The target was an acylphosphatase from Lachnospiraceae, a small enzyme of a family that hydrolyzes acyl phosphates. The site spanned a helix, a loop and the neighboring strands, with both charged and hydrophobic side chains.

Target sequence: MNKKIRRRFCFKGHVQGVGFRYKTYYLAQKYNVTGWVQNEFDGSVTSEVQGDEVSVDLILQALFNDRYIRIDDMETKALPLEENERGFAMRN

Starting binder, a 117-residue nanobody: DVQLVESGGGVVQPGGSLRLSCVASGYTYSIRIMGWYRQAPGKEREKVAHITKGGRTSYADSAKGRFTISRDESKNTVYLQMNSLRPEDTAAYYCRAISYPRSGEYWGQGTLVTVSS

Predicted starting complex, target first:
């Protein structure tokens, strides 16, 4: 029923210094999603997220609805699954 | 699912204008961002403009000053007003929407714009 997917996201807007990486990490633990999130030099946040399609959608919903995060654009790219990935990392 | 239907493409002379429309249907209440991309033959698809649900806009450098993105707040419709068209604007123009369902991204099938003398 739920497909396992992997996607890369690039979030643009007021997305650094607002708890974005911490919230993504927290949501990843909550929904059993693997991958990573990191700030980029240009002020964007990049993340790769792997898990149930529903879980990925719930993470996106929570990020878009956050009180302090303002996402003005999101780029997305489908990626092949990483078969042995465990956990979710906050990178810099 | 969200479905996107573009219209308004056609053939115009350099310096002319066109207005593209994109109507979203389906689960439209969760759409956060709508916009336009284009792809010329033999080139990669590139962003033209987008607009958020809150009305904030962004434009590619190639579109600034010539193109205007707008939306109808009562509909899930986005428009691209293209003025001062050049041969370099010839491309297939695609509507894009960012929404929660199905990994957040939806595309239309495109509308062709040809600018030739």
């Amino acid at each position: 029923m739920n497909k396992k997917i992997r996607r890369r996201f690039c979030f643009k807007g007021h997305v650094q210094g607002v708890g974005f990486r911490y919230k993504t990490y927290y949501l990843a633990q909550k929904y059993n999603v693997t991958g990573w999130v990191q700030n980029e030099f240009d002020g964007s946040v990049t993340s790769e997220v792997q898990g149930d399609e529903v879980s990925v959608d719930l993470i996106l919903q929570a990020l878009f609805n956050d009180r302090y995060i303002r996402i003005d654009d999101m780029e997305t790219k489908a990626l092949p699954l990483e078969e042995n990935e465990r956990g979710f990392a906050m990178r810099n | 699912d969200v479905q996107l239907v573009e219209s308004g493409g056609g053939v115009v002379q350099p310096g002319g204008s066109l207005r593209l429309s994109c109507v979203a249907s389906g689960y439209t209440y969760s759409i956060r961002i709508m916009g336009w991309y284009r792809q010329a033959p033999g080139k990669e698809r590139e962003k033209v403009a987008h607009i958020t649900k809150g009305g904030r806009t962004s434009y590619a450098d190639s579109a600034k000053g010539r193109f205007t993105i707008s939306r109808d707040e009562s509909k899930n419709t986005v428009y691209l007003q293209m003025n001062s068209l050049r041969p370099e604007d010839t491309a297939a123009y695609y509507c894009r929407a960012i929404s929660y369902p199905r990994s957040g991204e939806y595309w239309g099938q495109g509308t062709l714009v040809t600018v030739s003398s």

Residues are numbered sequentially along each chain, not by an antibody scheme. Every structure and every shift in binding below was computed, not measured. Each mutant was built on the baseline, meaning the best design up to that point.

## Mutant 1: Two lysines

Binder Arg56 and Arg96 both changed to Lys. Arg56, in CDR2, had touched target Arg70 and formed a salt bridge with Asp72. Arg96, in CDR3, had paired with target Asp73 and hydrogen-bonded to the Met74 backbone.

Predicted binding went down, and no reliable pose emerged. Lysine keeps the charge but has less reach and fewer hydrogen-bond donors, which may have mattered at either position.

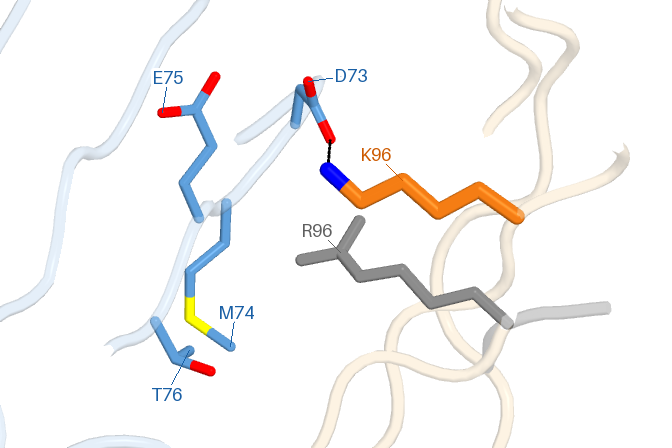
Arg96 to Lys near target Asp73 and Met74, with the old side chain gray, the new one orange and target residues blue. Throughout, dashed lines are the polar contacts of just the one model drawn; some don't hold up in repeat predictions, and the text doesn't count them.

## Mutant 2: Positions 33 and 100

Binder Ile33 changed to Met, and Tyr100 to Arg. Ile33 had rested against target Phe64 and Asp73, and Tyr100 against Leu60, Gln61 and Phe64 on the helix.

Following these changes, modelled binding was reduced and the pose became uncertain. Replacing a ring with a charge beside that largely hydrophobic patch was one plausible cause.

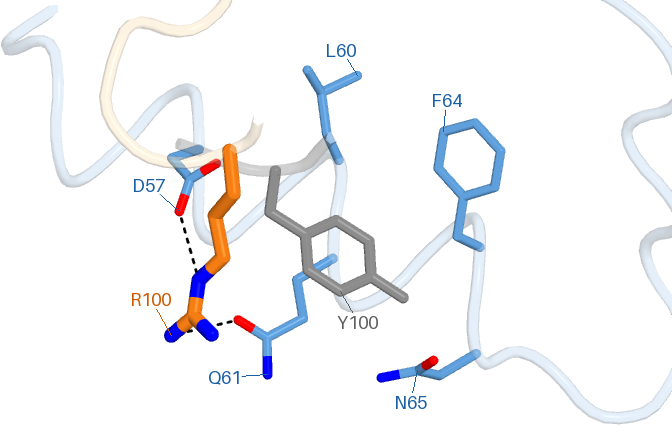
Tyr100 to Arg beside target Leu60, Gln61 and Phe64.

## Mutant 3: Along CDR3

Binder Arg96 changed to Met, Pro101 to Asn, Arg102 to Ser and Ser103 to Thr. Arg96 had held target Asp73 and Met74. Pro101 had grazed target Asp57, which the backbones of binder residues 102 and 103 hydrogen-bonded.

This sequence was predicted to bind much more loosely, with no dependable placement. Losing the proline might have loosened the loop, but no single change could be blamed.

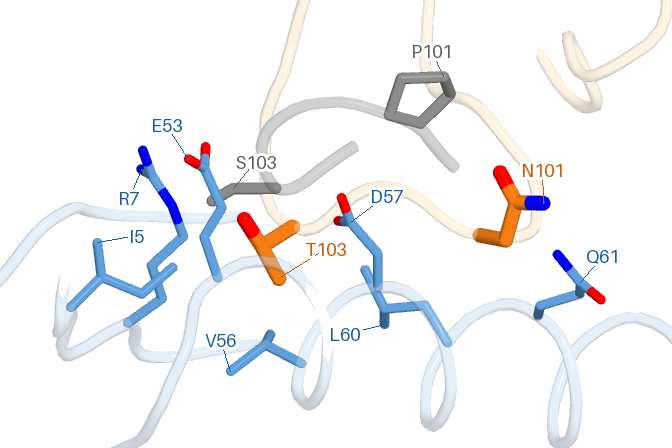
Ser103 to Thr and Pro101 to Asn, laid onto the earlier pose near target Glu53 and Asp57.

## Mutant 4: Positions 32 and 100

Binder Arg32, in CDR1, changed to Tyr, and Tyr100 to Ala. Arg32 had touched target Phe64, while Tyr100 had covered Leu60, Gln61 and Phe64.

Introduced into the baseline, the pair produced a predicted gain, and both were carried forward. Tyr32 took over that helix patch and added a hydrogen bond to the backbone of target Asp57. Ala100 settled against Asp57, and binder Ser103 reached target Phe9. The changes looked complementary, with alanine probably making room for the incoming ring.

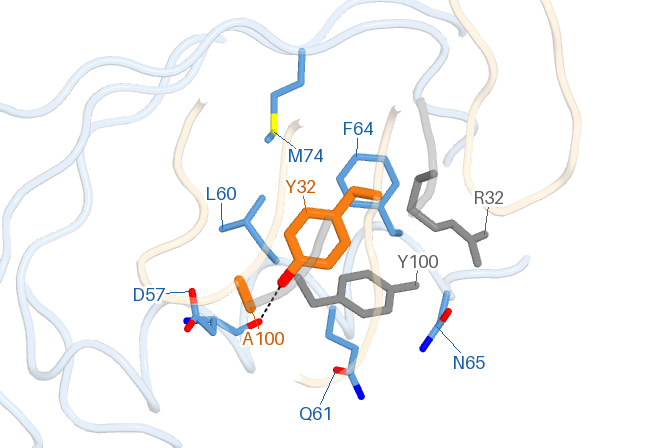
Arg32 to Tyr and Tyr100 to Ala by target Asp57, Leu60, Gln61 and Phe64.

## Mutant 5: Within CDR1

Binder Thr28 changed to Gln, and Tyr32 to Ile. Thr28 had made no lasting contact, whereas Tyr32 had spanned the target helix from Asp57 to Phe64.

So altered, the binder was expected to bind far less readily, and its position was unresolved. Isoleucine is hydrophobic but lacks tyrosine's length and hydroxyl, making it the likelier culprit.

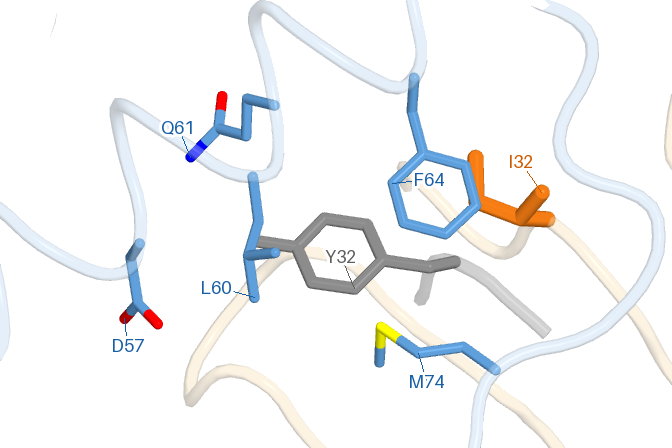
Tyr32 to Ile facing target Asp57, Leu60, Gln61 and Phe64.

## Mutant 6: Positions 32 and 102

Binder Tyr32 changed to Ile, and Arg102 to Trp. Tyr32 had lain along the target helix. Arg102 had touched target Ile5, paired with Glu53, and hydrogen-bonded through its backbone to Arg7 and Asp57.

Computed binding dropped sharply, leaving no trustworthy pose. Ile32 had now appeared in two large losses, so the tryptophan's own effect remained unclear.

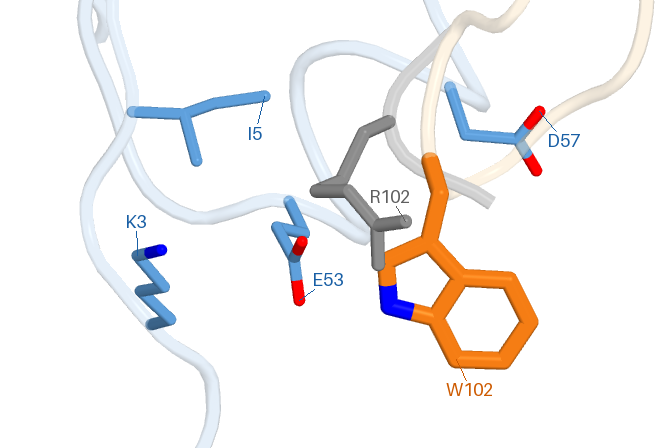
Arg102 to Trp near target Ile5, Glu53 and Asp57.

## Mutant 7: Two histidines

Binder Tyr32 and Thr52 both changed to His. Tyr32 had contacted target Asp57, Leu60, Gln61 and Phe64, and Thr52 had sat against Asp72.

Afterward, predicted binding was reduced. His32 kept only Phe64, and His52 merely brushed target Ile71. Binder Ile33 also lost target Asp73, and Ser103 lost Phe9. The smaller ring at 32 seemed unable to span the patch.

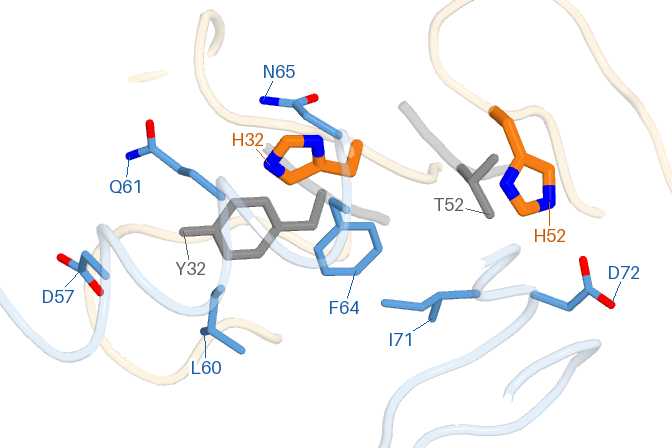
Tyr32 to His and Thr52 to His near target Phe64, Ile71 and Asp72.

## Mutant 8: All three loops

Binder Ile33 changed to Val, Gly54 to Asn, Arg102 to Gly and Gly104 to Glu. Ile33 had touched target Phe64 and Asp73, and Arg102 had engaged Ile5, Arg7, Glu53 and Asp57. Gly54 had no stable partner, and Gly104 had skimmed target Arg7 and Thr76.

This sequence bound far more tightly in the model and became the baseline. Val33 met target Met74, Asn54 hydrogen-bonded to the Phe64 backbone, and Glu104 formed a salt bridge with Arg7. Gly102 kept the backbone bonds to target Arg7 and Asp57, suggesting that the arginine side chain was dispensable.

Binder Tyr29 and Tyr32 gained hydrogen bonds to target Asp57, and framework Lys47 paired with Asp73, while binder His50 and Ser103 lost bonds. Credit belonged to the set as a whole.

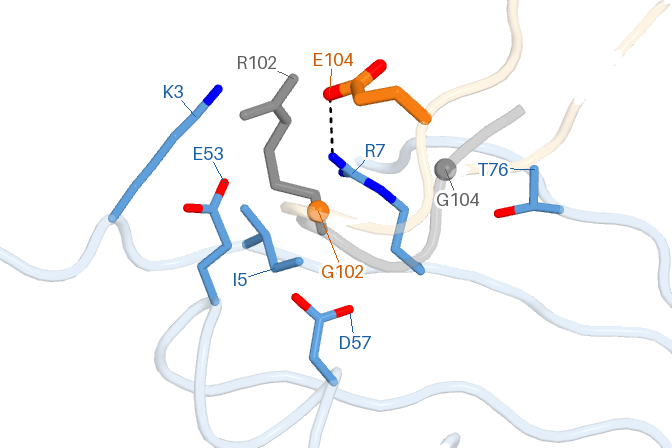
Arg102 to Gly and Gly104 to Glu near target Arg7, Glu53 and Asp57.

## Mutant 9: Positions 58 and 96

Binder Ser58 changed to Ala, and Arg96 to Glu. Ser58 had lightly touched target Asp72 and Asp73, while Arg96 by now paired with Glu75.

In the baseline, these changes produced a large predicted loss and no convincing pose. Glu96 would have faced an acidic strand, so repulsion was a reasonable explanation.

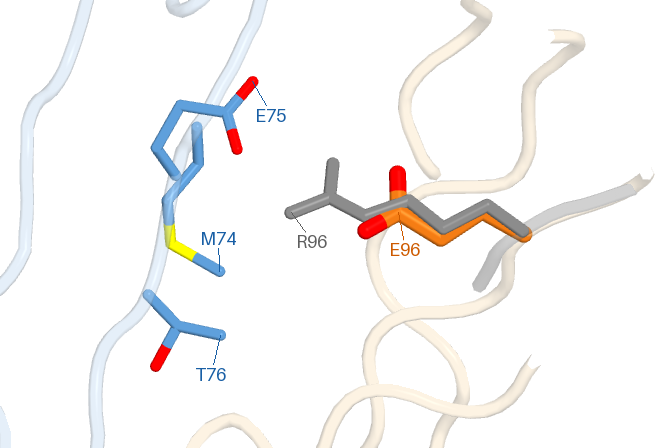
Arg96 to Glu, laid onto the earlier pose beside target Met74, Glu75 and Thr76.

## Mutant 10: Positions 57 and 96

Binder Thr57 changed to Arg, and Arg96 to Asn. Thr57 had grazed target Asp72, and Arg96 had formed the salt bridge with Glu75.

The binder was expected to bind about as before, and the baseline stayed. Neither new residue held a contact, and binder Tyr29 and Pro101 slipped off the target helix. Arg96's salt bridge thus seemed expendable here, pointing to repulsion rather than a lost bridge in mutant 9.

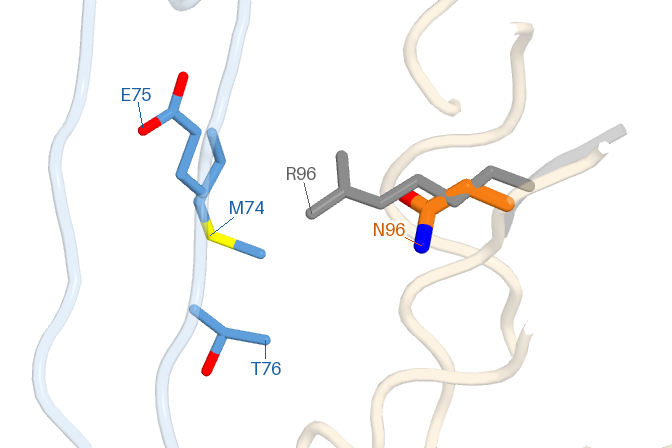
Arg96 to Asn beside target Met74, Glu75 and Thr76.

## Mutant 11: Across the binding face

Binder Tyr32 changed to His, Ser58 to Arg, Gly102 to Leu and Glu105 to Ser. Tyr32 had bonded to target Asp57 and touched Leu60, Phe64 and Met74. Ser58 had skimmed target Asp72 and Asp73, Gly102 had bonded to Arg7 and Asp57, and Glu105 had sat near the like-charged Glu75.

Predicted binding fell steeply, with no settled pose. Any relief from removing the acid was apparently outweighed, perhaps by losing the tyrosine or crowding the loop at 102.

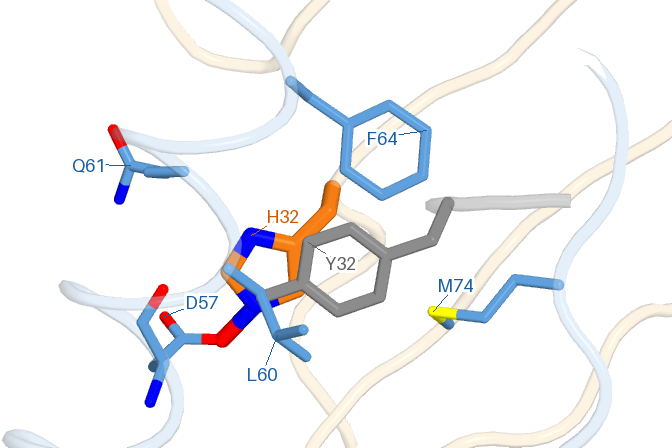
Tyr32 to His facing target Asp57, Leu60, Phe64 and Met74.

## Mutant 12: Phenylalanine and methionine

Binder Tyr32 changed to Phe, and Ile98 to Met. Tyr32 had linked target Asp57 with the hydrophobic patch, and Ile98 had lain on Met74, Glu75 and Thr76.

Following the changes, modelled binding was greatly reduced. Phe32 touched target Gln61 and Phe64 but no longer Asp57, Leu60 or Met74. Met98 shifted to Phe64 and Met74, and binder Lys47 lost target Glu75, although Ser103 regained Asp57. Tyrosine's hydroxyl may have anchored the ring, but Met98 could share the blame.

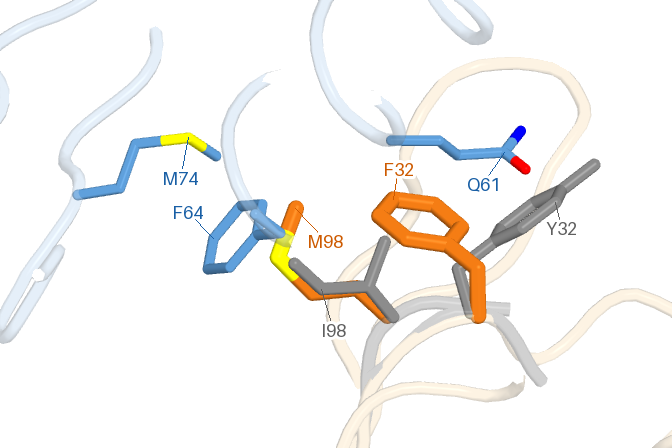
Tyr32 to Phe and Ile98 to Met near target Gln61, Phe64 and Met74, with the old binder laid onto the new pose.

## Mutant 13: CDR2 and position 102

Binder Asn54 changed to His, Arg56 to Trp, Ser58 to Asp and Gly102 to Arg. Asn54 had bonded to the target's Phe64 backbone, and Arg56 had leaned on Arg70. Ser58 had brushed target Asp72 and Asp73, and Gly102 had bonded to Arg7 and Asp57.

This sequence was predicted to bind far more loosely. Yet His54 added contacts with target Phe64 and Asn65, Trp56 stayed on Arg70, and Arg102 paired with Glu53. However, Arg102 also approached target Lys3, Asp58 found no partner, and binder residues 29 and 102 lost target Asp57. These setbacks may have outweighed the additions.

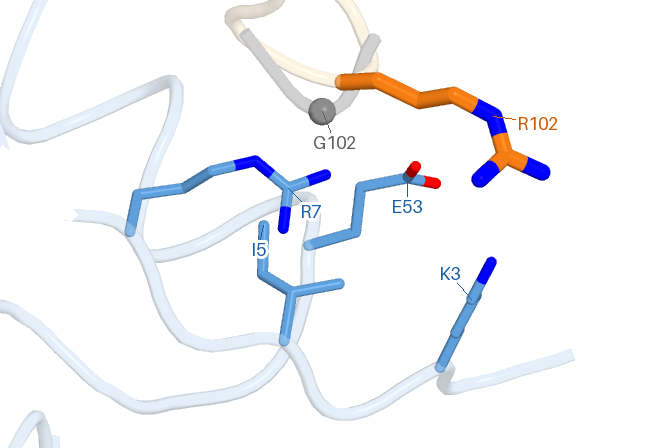
Gly102 to Arg near target Lys3, Arg7 and Glu53.

## Mutant 14: Serine and threonine

Binder Thr57 changed to Ser, and Ser58 to Thr. Both had grazed target Asp72, and Ser58 also Asp73.

The swap produced no net change in computed binding and was not kept. Ser57 made no steady contact, Thr58 still skimmed Asp72, and binder Gly102 lost its bond to target Asp57. Such similar side chains at the rim probably mattered little.

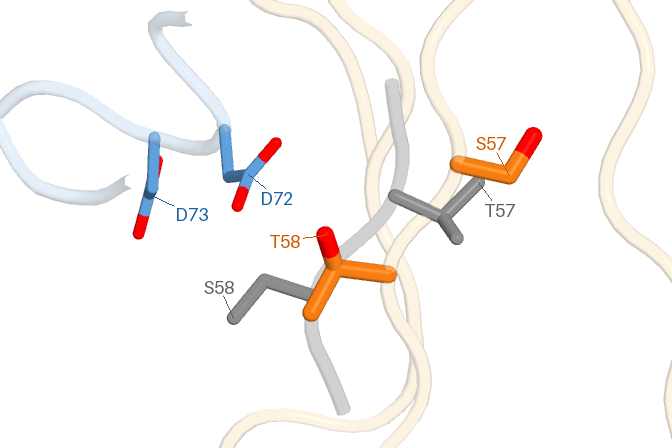
Ser58 to Thr and Thr57 to Ser near target Asp72 and Asp73.

## Mutant 15: Positions 101 and 104

Binder Pro101 changed to Tyr, and Glu104 to Asp. Pro101 had touched target Glu53, and Glu104 had paired with Arg7.

The binder was predicted to bind much as before, so the baseline stood. Tyr101 covered target Glu53, Val54 and Asp57, while Asp104 touched Arg7 without a salt bridge and bonded to the Ala78 backbone. Binder Tyr29 lost target Asp57, so the new ring may simply have traded contacts with it.

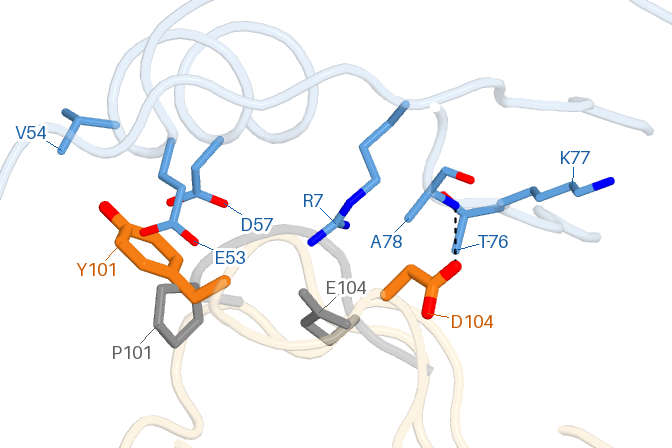
Glu104 to Asp and Pro101 to Tyr near target Arg7, Glu53, Val54, Asp57 and Ala78.

## Mutant 16: Positions 53 and 104

Binder Lys53 changed to Val, and Glu104 to Gly. Lys53 had rested on target Phe64, and Glu104 had formed the salt bridge with Arg7.

Predicted binding went up, and both changes were kept. Val53 stayed on Phe64, plausibly a better match than a charged side chain, and Gly104 held target Arg7 through its backbone. Binder Tyr32 gained target Gln61 and Tyr29 gained Val54, while Val33 lost Met74 and Tyr29 lost its bond to Asp57. Neither change was tested alone.

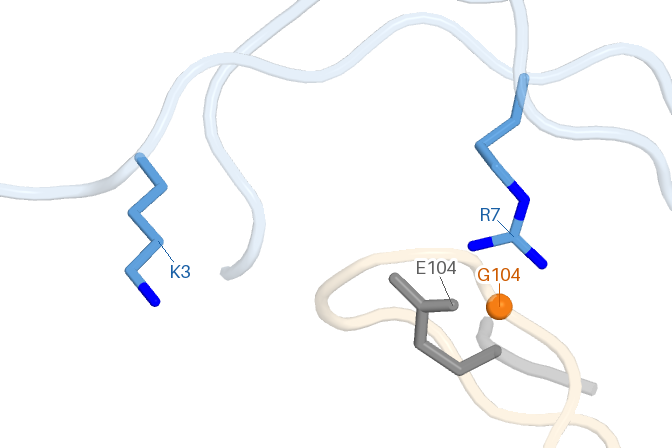
Glu104 to Gly near target Lys3 and Arg7.

## What the predictions favored

Mutant 16 was the best design overall, with a confidently modelled interface and far stronger predicted binding than the start. It carried Tyr32, Val33, Val53, Asn54, Ala100 and Gly102.

Final sequence: DVQLVESGGGVVQPGGSLRLSCVASGYTYSIYVMGWYRQAPGKEREKVAHITVNGRTSYADSAKGRFTISRDESKNTVYLQMNSLRPEDTAAYYCRAISAPGSGEYWGQGTLVTVSS

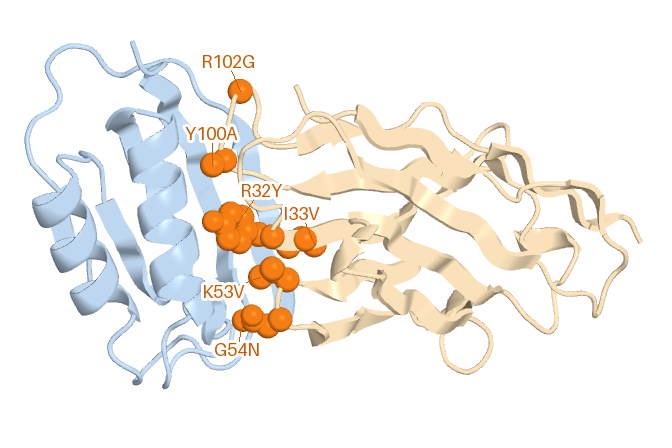
The final complex, with the target pale blue, the binder pale orange and side chains that differ from the start as orange spheres.

On the target helix, the predictions favored tyrosine at binder position 32, bonding to Asp57 and Gln61 and covering Leu60, Phe64 and nearby Met74. Around target Phe64, they favored hydrophobic Val53 and backbone-bonding Asn54. They also favored small CDR3 residues at 100, 102 and 104, whose backbones bonded to target Arg7 or Glu53.

The target's acidic Asp72, Asp73 and Glu75 were met by binder Arg56, Lys47 and Arg96, though the last appeared replaceable, while Ile98 covered target Met74 and Thr76. The things to avoid, always seen alongside other changes, were replacing Tyr32, placing acids toward that strand, and putting bulk back at position 102.